# Shaping a nanobody against the chaperone SycN

The target is the type III secretion chaperone SycN from a gammaproteobacterium: MIEPGPDWWRAALADFGAGLGFADARAWTGDVLNLAVEEGKYLIDVERTGETVVLAVLRRAPVAEVEAKARLLLRATGFEHDHPFFLQAGLKGADVLVLAARVERAQSRGLFDALGLILGIYADMGL

The starting binder is a nanobody of 113 residues: DVQLQASGGGSVQAGGSLRLSCVASQNILRFLVMGWYRQVPGSQRERVALILSSRTAYAGSVEGRFTISRDNAKNSIYLQMNNLKPEDSAVYYCRAVNFGEYWGQGTQVTVSS

The two are predicted to dock like this:
Amino acid sequence: MIEPGPDWWRAALADFGAGLGFADARAWTGDVLNLAVEEGKYLIDVERTGETVVLAVLRRAPVAEVEAKARLLLRATGFEHDHPFFLQAGLKGADVLVLAARVERAQSRGLFDALGLILGIYADMGL
Amino acid sequence: DVQLQASGGGSVQAGGSLRLSCVASQNILRFLVMGWYRQVPGSQRERVALILSSRTAYAGSVEGRFTISRDNAKNSIYLQMNNLKPEDSAVYYCRAVNFGEYWGQGTQVTVSS
Repeated sequence: MIEPGPDWWRAALADFGAGLGFADARAWTGDVLNLAVEEGKYLIDVERTGETVVLAVLRRAPVAEVEAKARLLLRATGFEHDHPFFLQAGLKGADVLVLAARVERAQSRGLFDALGLILGIYADMGL
Repeated sequence: DVQLQASGGGSVQAGGSLRLSCVASQNILRFLVMGWYRQVPGSQRERVALILSSRTAYAGSVEGRFTISRDNAKNSIYLQMNNLKPEDSAVYYCRAVNFGEYWGQGTQVTVSS
């Protein structure tokens, strides 16, 4: 059973998905969205709770490099004056890096801004 | 294939201004974030300014003096640099990110006391 979200949420999802090139984004409903992009290179998870949204981007790293990359990621999220979002970093399993942003409803185009920031951080680490 | 062409560098006296330009070979609306970075020899490249879909962000050392902007019709971003200081001297690079990453060639900024 999937409840339609509030109008602001449905509009935000439709805008986000269309901007990423998903033709069916206007039909998206519910409080959770999972996307695989770039043939699975990135997994994008979006979850709404009330007026707060978490966007997480998962990125596999080579097993030999994952600990070093995770430490770099933690340092990047701790540099708080340059990030317009609250960022959290993590590791899933042995080799999947996770970087998540908290996006508030009032942040116009916040999902795009959060995704762009996260992808830039991964790129800084050579990913 | 994305190419970024940075320009507008030069020499100025402290207190002066410069405007950097970066022209993309593709429509810049396809990028999620663009920005300016700078590097002095022997140091790591540092972030100066970012422009995202709905907002900008600046390094603390340049906030209030530098302004990043975007012109979608010209496929360009700009960095207006005011009240320049000798410590702003560096090679400036533009960068664009979507699911790939792209860098422009640098443009030298030299600020003399």

The site centres on the target's helical stretch from F112 to D124. Around it lie the target's L20 in another helix, strand residues V37, Y42 and I44, and loop residues including E38, D82 to F85 and Q107 to R109. All structures and binding outcomes here come from prediction, and none is measured.

Each step applies one or more swaps to the parent sequence, the best design so far. Residues are numbered sequentially along each chain, without an antibody numbering scheme.

## CDR2 and the base of CDR3

Problem 1. How does S53F+A57G, with both swaps in the binder's CDR2, compare with the starting design?

Solution. It is a far poorer predicted binder. In the parent, S53 hydrogen-bonds to target R109 and, through its backbone, to target D113, while A57 only grazes target D82. The variant cannot be placed reliably. Phenylalanine removes a hydroxyl and glycine may loosen the backbone, so either could be responsible.

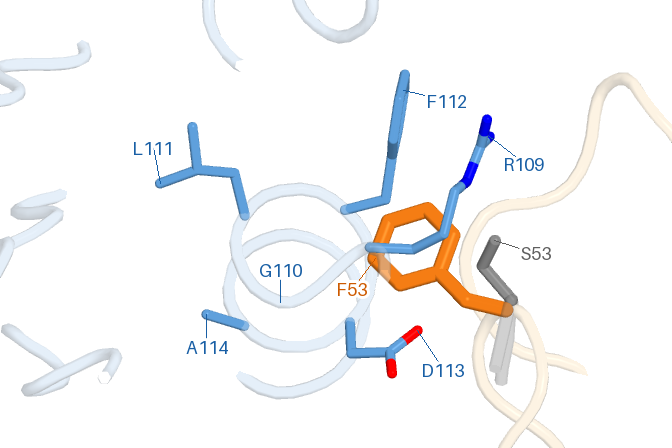
S53F laid onto the parent's pose near target R109, F112 and D113, with the old side chain gray, the new one orange and target residues blue. Only one of the repeated predictions is pictured each time, with dashes for its possible hydrogen bonds; the description keeps to bonds found in a majority of the models.

Problem 2. What follows from A59V+R95G, in CDR2 and CDR3 respectively?

Solution. Much weaker binding is expected. Binder A59 has only a glancing contact with target D82, but R95 forms a salt bridge with target D124 and a hydrogen bond to the backbone of target G120. Glycine has no side chain for either job. That is the likelier cause, though no dependable complex emerges to confirm it.

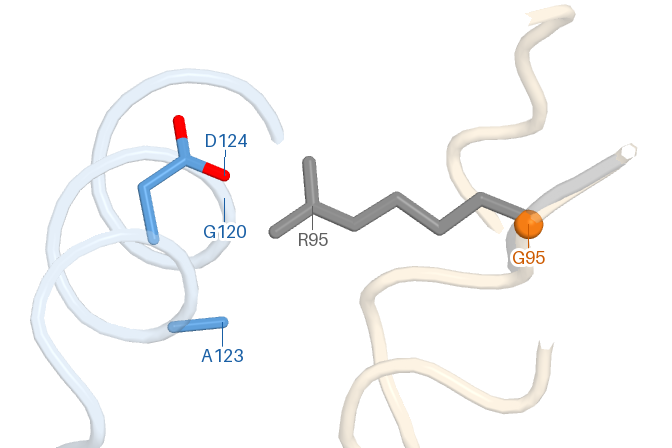
R95G overlaid on the parent's pose beside target G120, A123 and D124.

## CDR3, its neighbouring loops and the target helix

Problem 3. A59N+F99Y puts an amide in CDR2 and adds a ring hydroxyl in CDR3. How does it fare?

Solution. This is a much poorer predicted binder, with no settled position on the target. The parent's F99 nestles among target L20, V37, E38, Y42, I44 and L119. Burying a hydroxyl in this mostly nonpolar pocket could be costly, although A59N may contribute too.

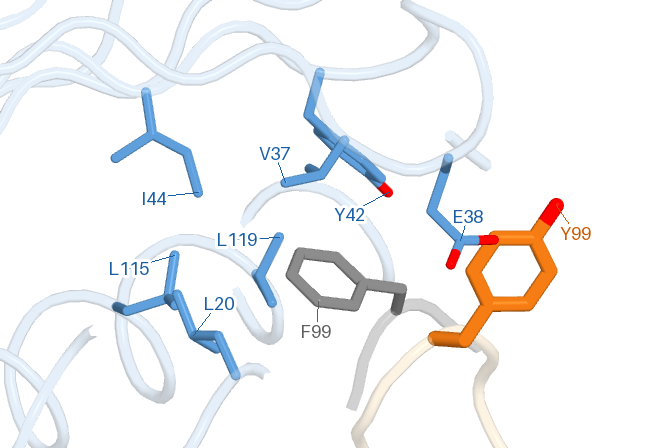
F99Y on the parent's pose among target L20, V37, Y42, I44 and L119.

Problem 4. What does L32D+R95M, spanning CDR1 and CDR3, do?

Solution. The variant is expected to be a far weaker binder, and its contacts are uncertain. Binder L32 normally lies against target F112, L115 and G116, a nonpolar surface ill suited to aspartate's charge. Methionine, meanwhile, keeps much of arginine's length but cannot form the salt bridge to target D124.

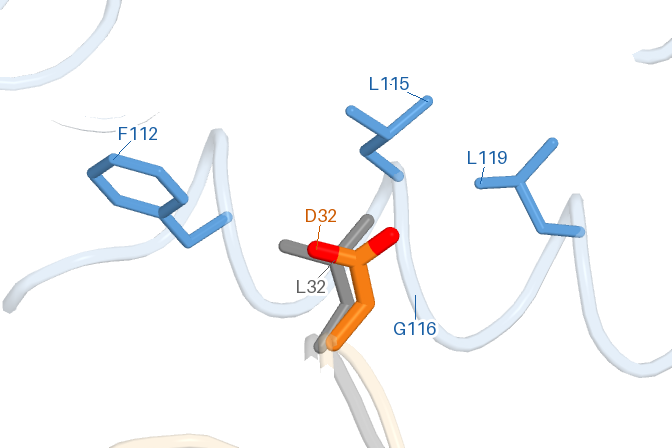
L32D set into the parent's pose by target F112, L115, G116 and L119.

Problem 5. L52A+R95Y shortens a CDR2 side chain and adds a ring to CDR3. What is the outcome?

Solution. Predicted binding falls sharply. In the parent, L52 rests against target D113 and R95 pairs with target D124. Alanine offers less packing surface and tyrosine no positive charge, but without a trustworthy model of the complex these remain inferences.

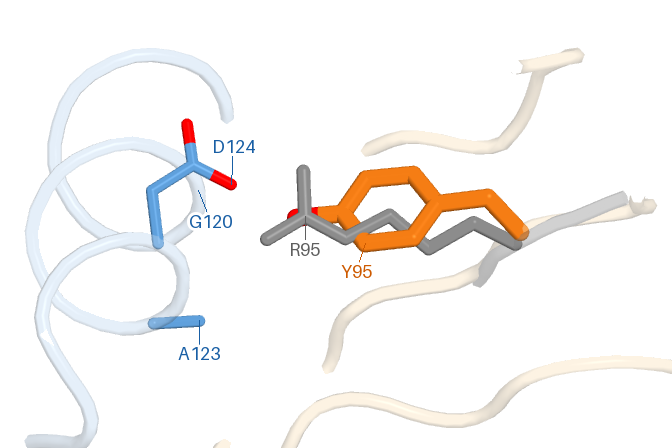
R95Y placed on the parent's pose near target G120, A123 and D124.

Problem 6. R95T+F99K moves a positive charge along CDR3. How does it compare?

Solution. It makes a far poorer predicted binder, for which no clear arrangement is found. Threonine cannot replace the ionic link to target D124, and lysine would bring a charge into the largely oily pocket that holds binder F99. Target E38 at that pocket apparently does not compensate.

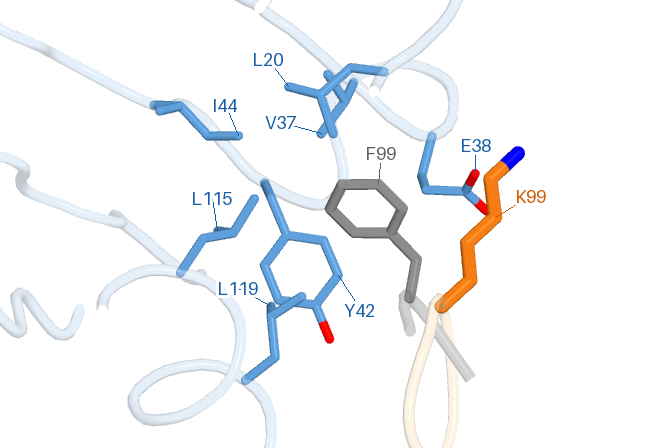
F99K superimposed on the parent's pose with target V37, E38, Y42 and L119.

Problem 7. What happens with R95Y+F99I, again within CDR3?

Solution. A much weaker binder is expected, and its placement is unresolved. Isoleucine is hydrophobic, but its branched shape may not fill the space that a flat ring occupies between target Y42, I44 and L119. The binder also gives up R95, so isoleucine cannot be judged alone.

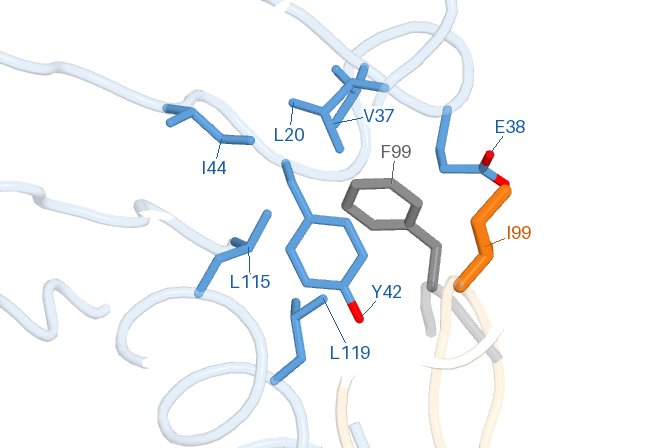
F99I on the parent's pose amid target L20, Y42, I44 and L119.

Problem 8. How does S53T+F99M, in CDR2 and CDR3, turn out?

Solution. The result is a far poorer predicted binder, with no reliable contacts to inspect. Threonine keeps a hydroxyl but adds a branch near target R109 and D113, while methionine trades a rigid ring for a flexible chain. Shape may therefore matter as well as chemical class. The starting design remains the parent sequence.

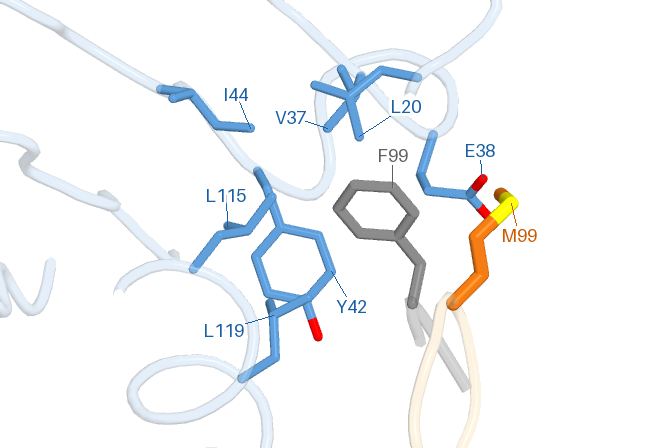
F99M laid over the parent's pose near target L20, V37, Y42 and L119.

## CDR1, CDR2 and the edge of CDR3

Problem 9. L32F+E101S enlarges a CDR1 side chain and removes a CDR3 charge. What results?

Solution. This is a better predicted binder. Binder F32 keeps leucine's contacts with target F112, L115 and G116 and also reaches target L20 and L119. Binder S101 only brushes target A123, where glutamate packed, but it removes a negative charge near target D124. Elsewhere, binder S54 stops packing against target R109. Fuller nonpolar packing, less repulsion or both could explain the gain, and both swaps carry forward.

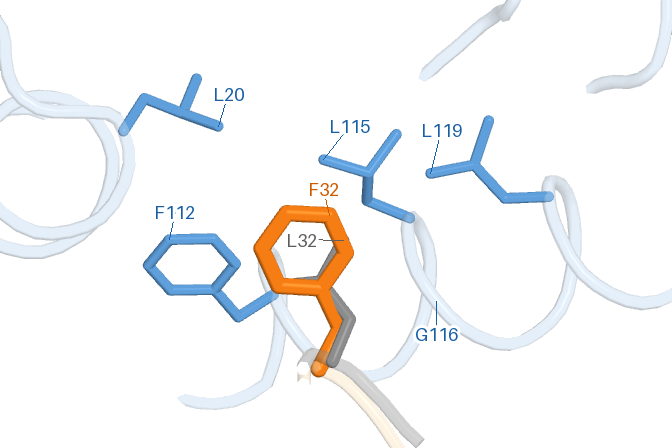
L32F beside target L20, F112, L115, G116 and L119.

Problem 10. What is the effect of S54P+R55Y, at adjacent CDR2 positions?

Solution. Binding is expected to be far weaker, so the parent sequence stands. Its S54 hydrogen-bonds to target D113 through both side chain and backbone, and its R55 lies against target P84 and bonds to that residue's backbone. Proline has neither a hydroxyl nor a backbone NH, which could undo this network, although the variant's position is too uncertain to tell.

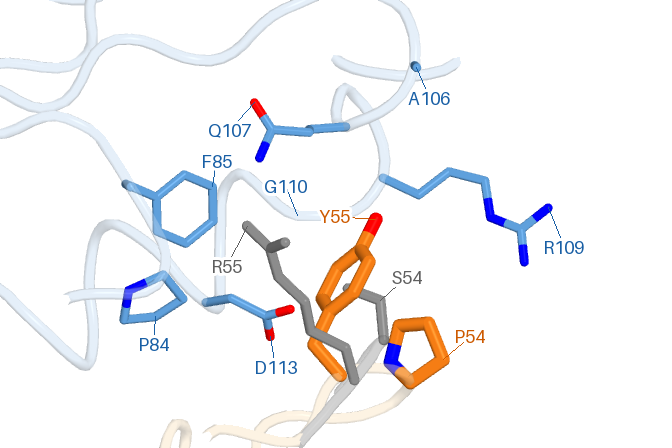
S54P+R55Y overlaid on the parent's pose near target P84, F85, R109 and D113.

Problem 11. How does the single CDR1 swap V33Q fare?

Solution. It is expected to be a stronger binder and becomes the parent sequence. Valine simply packs against target G116, whereas glutamine keeps that contact and adds a hydrogen bond to its backbone. Glycine leaves a helix backbone relatively exposed, which probably suits a longer polar side chain.

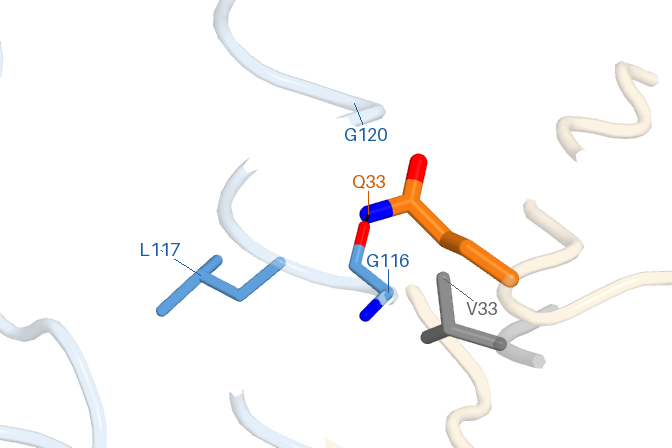
V33Q next to target G116, L117 and G120.

Problem 12. A57Q+S101E lengthens a CDR2 side chain and returns glutamate to CDR3. What follows?

Solution. The pair gives a better predicted binder, and both swaps are kept. Binder A57 has no consistent contact in the parent, but Q57 hydrogen-bonds to the backbone of target D82, and E101 again packs against target A123. Binder S53 and R55 also gain packing with target F112 and F85, respectively. The swaps cannot be credited separately, but glutamate at 101 is evidently tolerable.

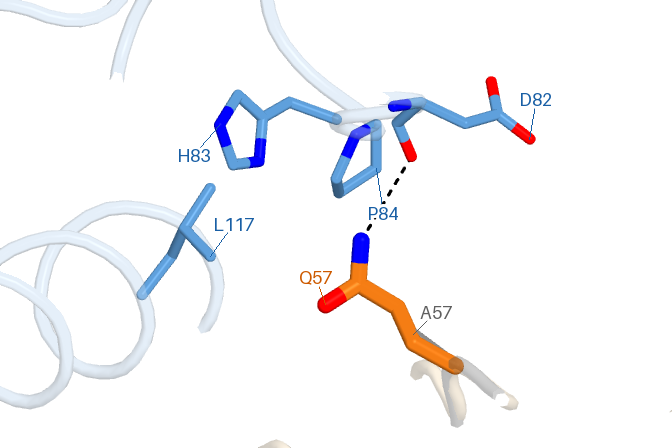
A57Q alongside target D82, H83, P84 and L117.

Problem 13. Where does S53R+Q57V, within CDR2, stand against this parent?

Solution. It is a poorer predicted binder and is set aside. Binder R53 gains a salt bridge with target D15 and keeps the contacts with target F112 and D113, but loses serine's bond to target R109. Binder V57 touches target P84 instead of bonding to the backbone of target D82. Farther away, binder R95 gains a bond to the backbone of target G120, while binder L52 and F99 lose their packing against target L117 and L20, respectively. The new contacts seemingly do not repay the losses.

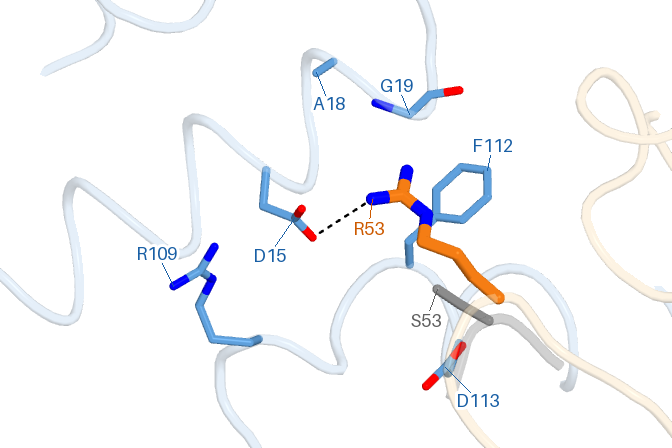
S53R near target D15, R109, F112 and D113.

## The helix face at target G116 and G120

Problem 14. What does Q33I+V97L, in CDR1 and CDR3, do?

Solution. A far weaker binder is expected. Binder I33 still touches target G116 but loses the hydrogen bond, and L97 keeps target L119 but loses valine's contact with target G120. Binder L52 parts from target G116 and L117, binder R55 leaves target F85, and binder E101 sits near the like charge of target D124. New contacts from binder F32 to target G116 and binder S53 to target D113 do not rescue it. The altered side chains may shift how the binder sits on the helix.

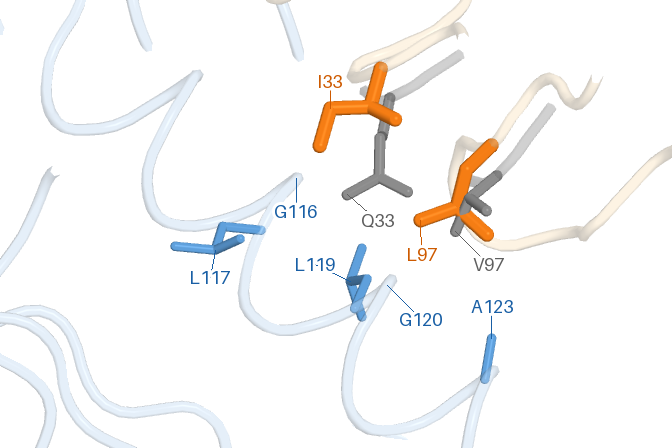
Q33I+V97L against target G116, L117, L119, G120 and A123.

## CDR2 beside target P84 and D113

Problem 15. How does R55K, exchanging one positive CDR2 residue for another, compare?

Solution. Predicted binding is about the same, and the parent sequence stays. Lysine retains arginine's packing with target P84, F85 and D113 but lacks its salt bridge to D113. Binder Q57 gains a bond to the backbone of target H81, while binder E63 comes near the like-charged target D82. These changes may be minor or may cancel.

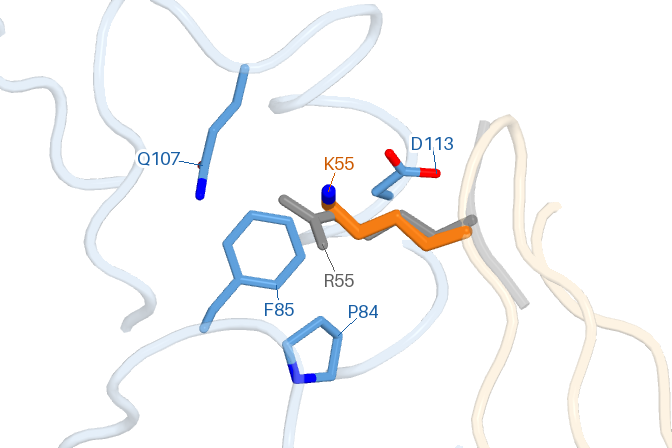
R55K beside target P84, F85, Q107 and D113.

Problem 16. What about R55S, a small neutral residue at the same position?

Solution. It is a comparable predicted binder, and R55 is retained. Serine gives up the packing and the salt bridge, making a hydrogen bond to target D113 instead. Together with the lysine result, this suggests that neither bulk nor charge is essential here.

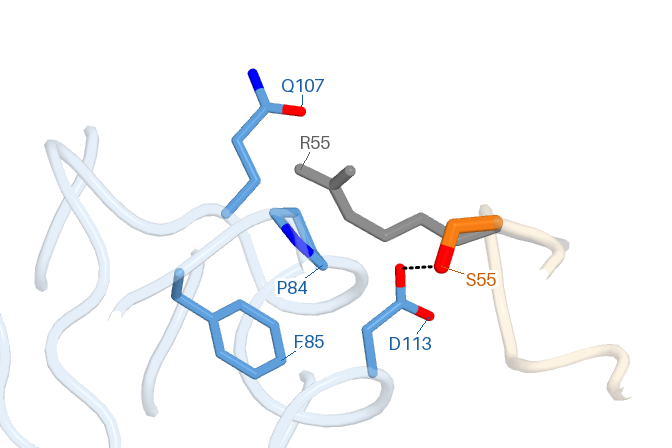
R55S with target P84, F85, Q107 and D113.

## The whole interface

The best design comes from step 12. It differs from the start by L32F+V33Q+A57Q and is a far better predicted binder, with a confidently modelled interface.

Its sequence is: DVQLQASGGGSVQAGGSLRLSCVASQNILRFFQMGWYRQVPGSQRERVALILSSRTQYAGSVEGRFTISRDNAKNSIYLQMNNLKPEDSAVYYCRAVNFGEYWGQGTQVTVSS

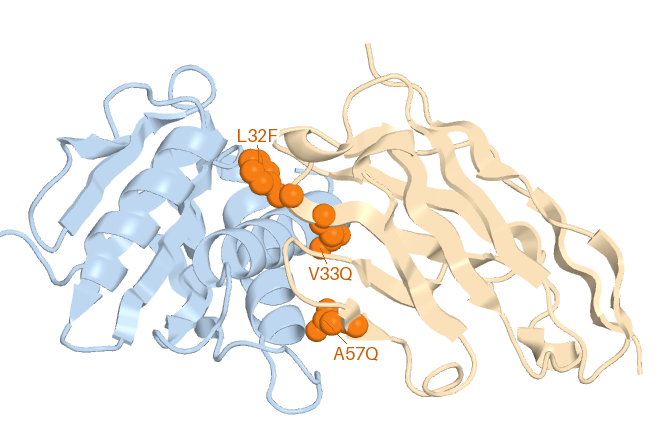
The final complex, with the target pale blue, the binder pale orange and side chains that differ from the start as orange spheres.

The predictions favor a nonpolar core, with binder F32 against target L20, F112, L115 and L119, F99 in the adjoining pocket, and compact V97 and L52 along the helix. Around it they favor well-placed polar groups: binder Q33 and Q57 bond to the target backbone at G116 and D82, binder S53 and S54 engage target S108, R109 and D113, and binder R95 pairs with target D124. Among the gains, only that of Q33 is isolated by a single swap. Binder position 55 is permissive, accepting arginine, lysine or serine.

The predictions disfavor designs that replace R95 or F99, put aspartate at 32, enlarge S53, put proline at 54 or combine I33 with L97. Each of these warnings comes from paired swaps, so it marks a likely risk without proving which swap causes the loss.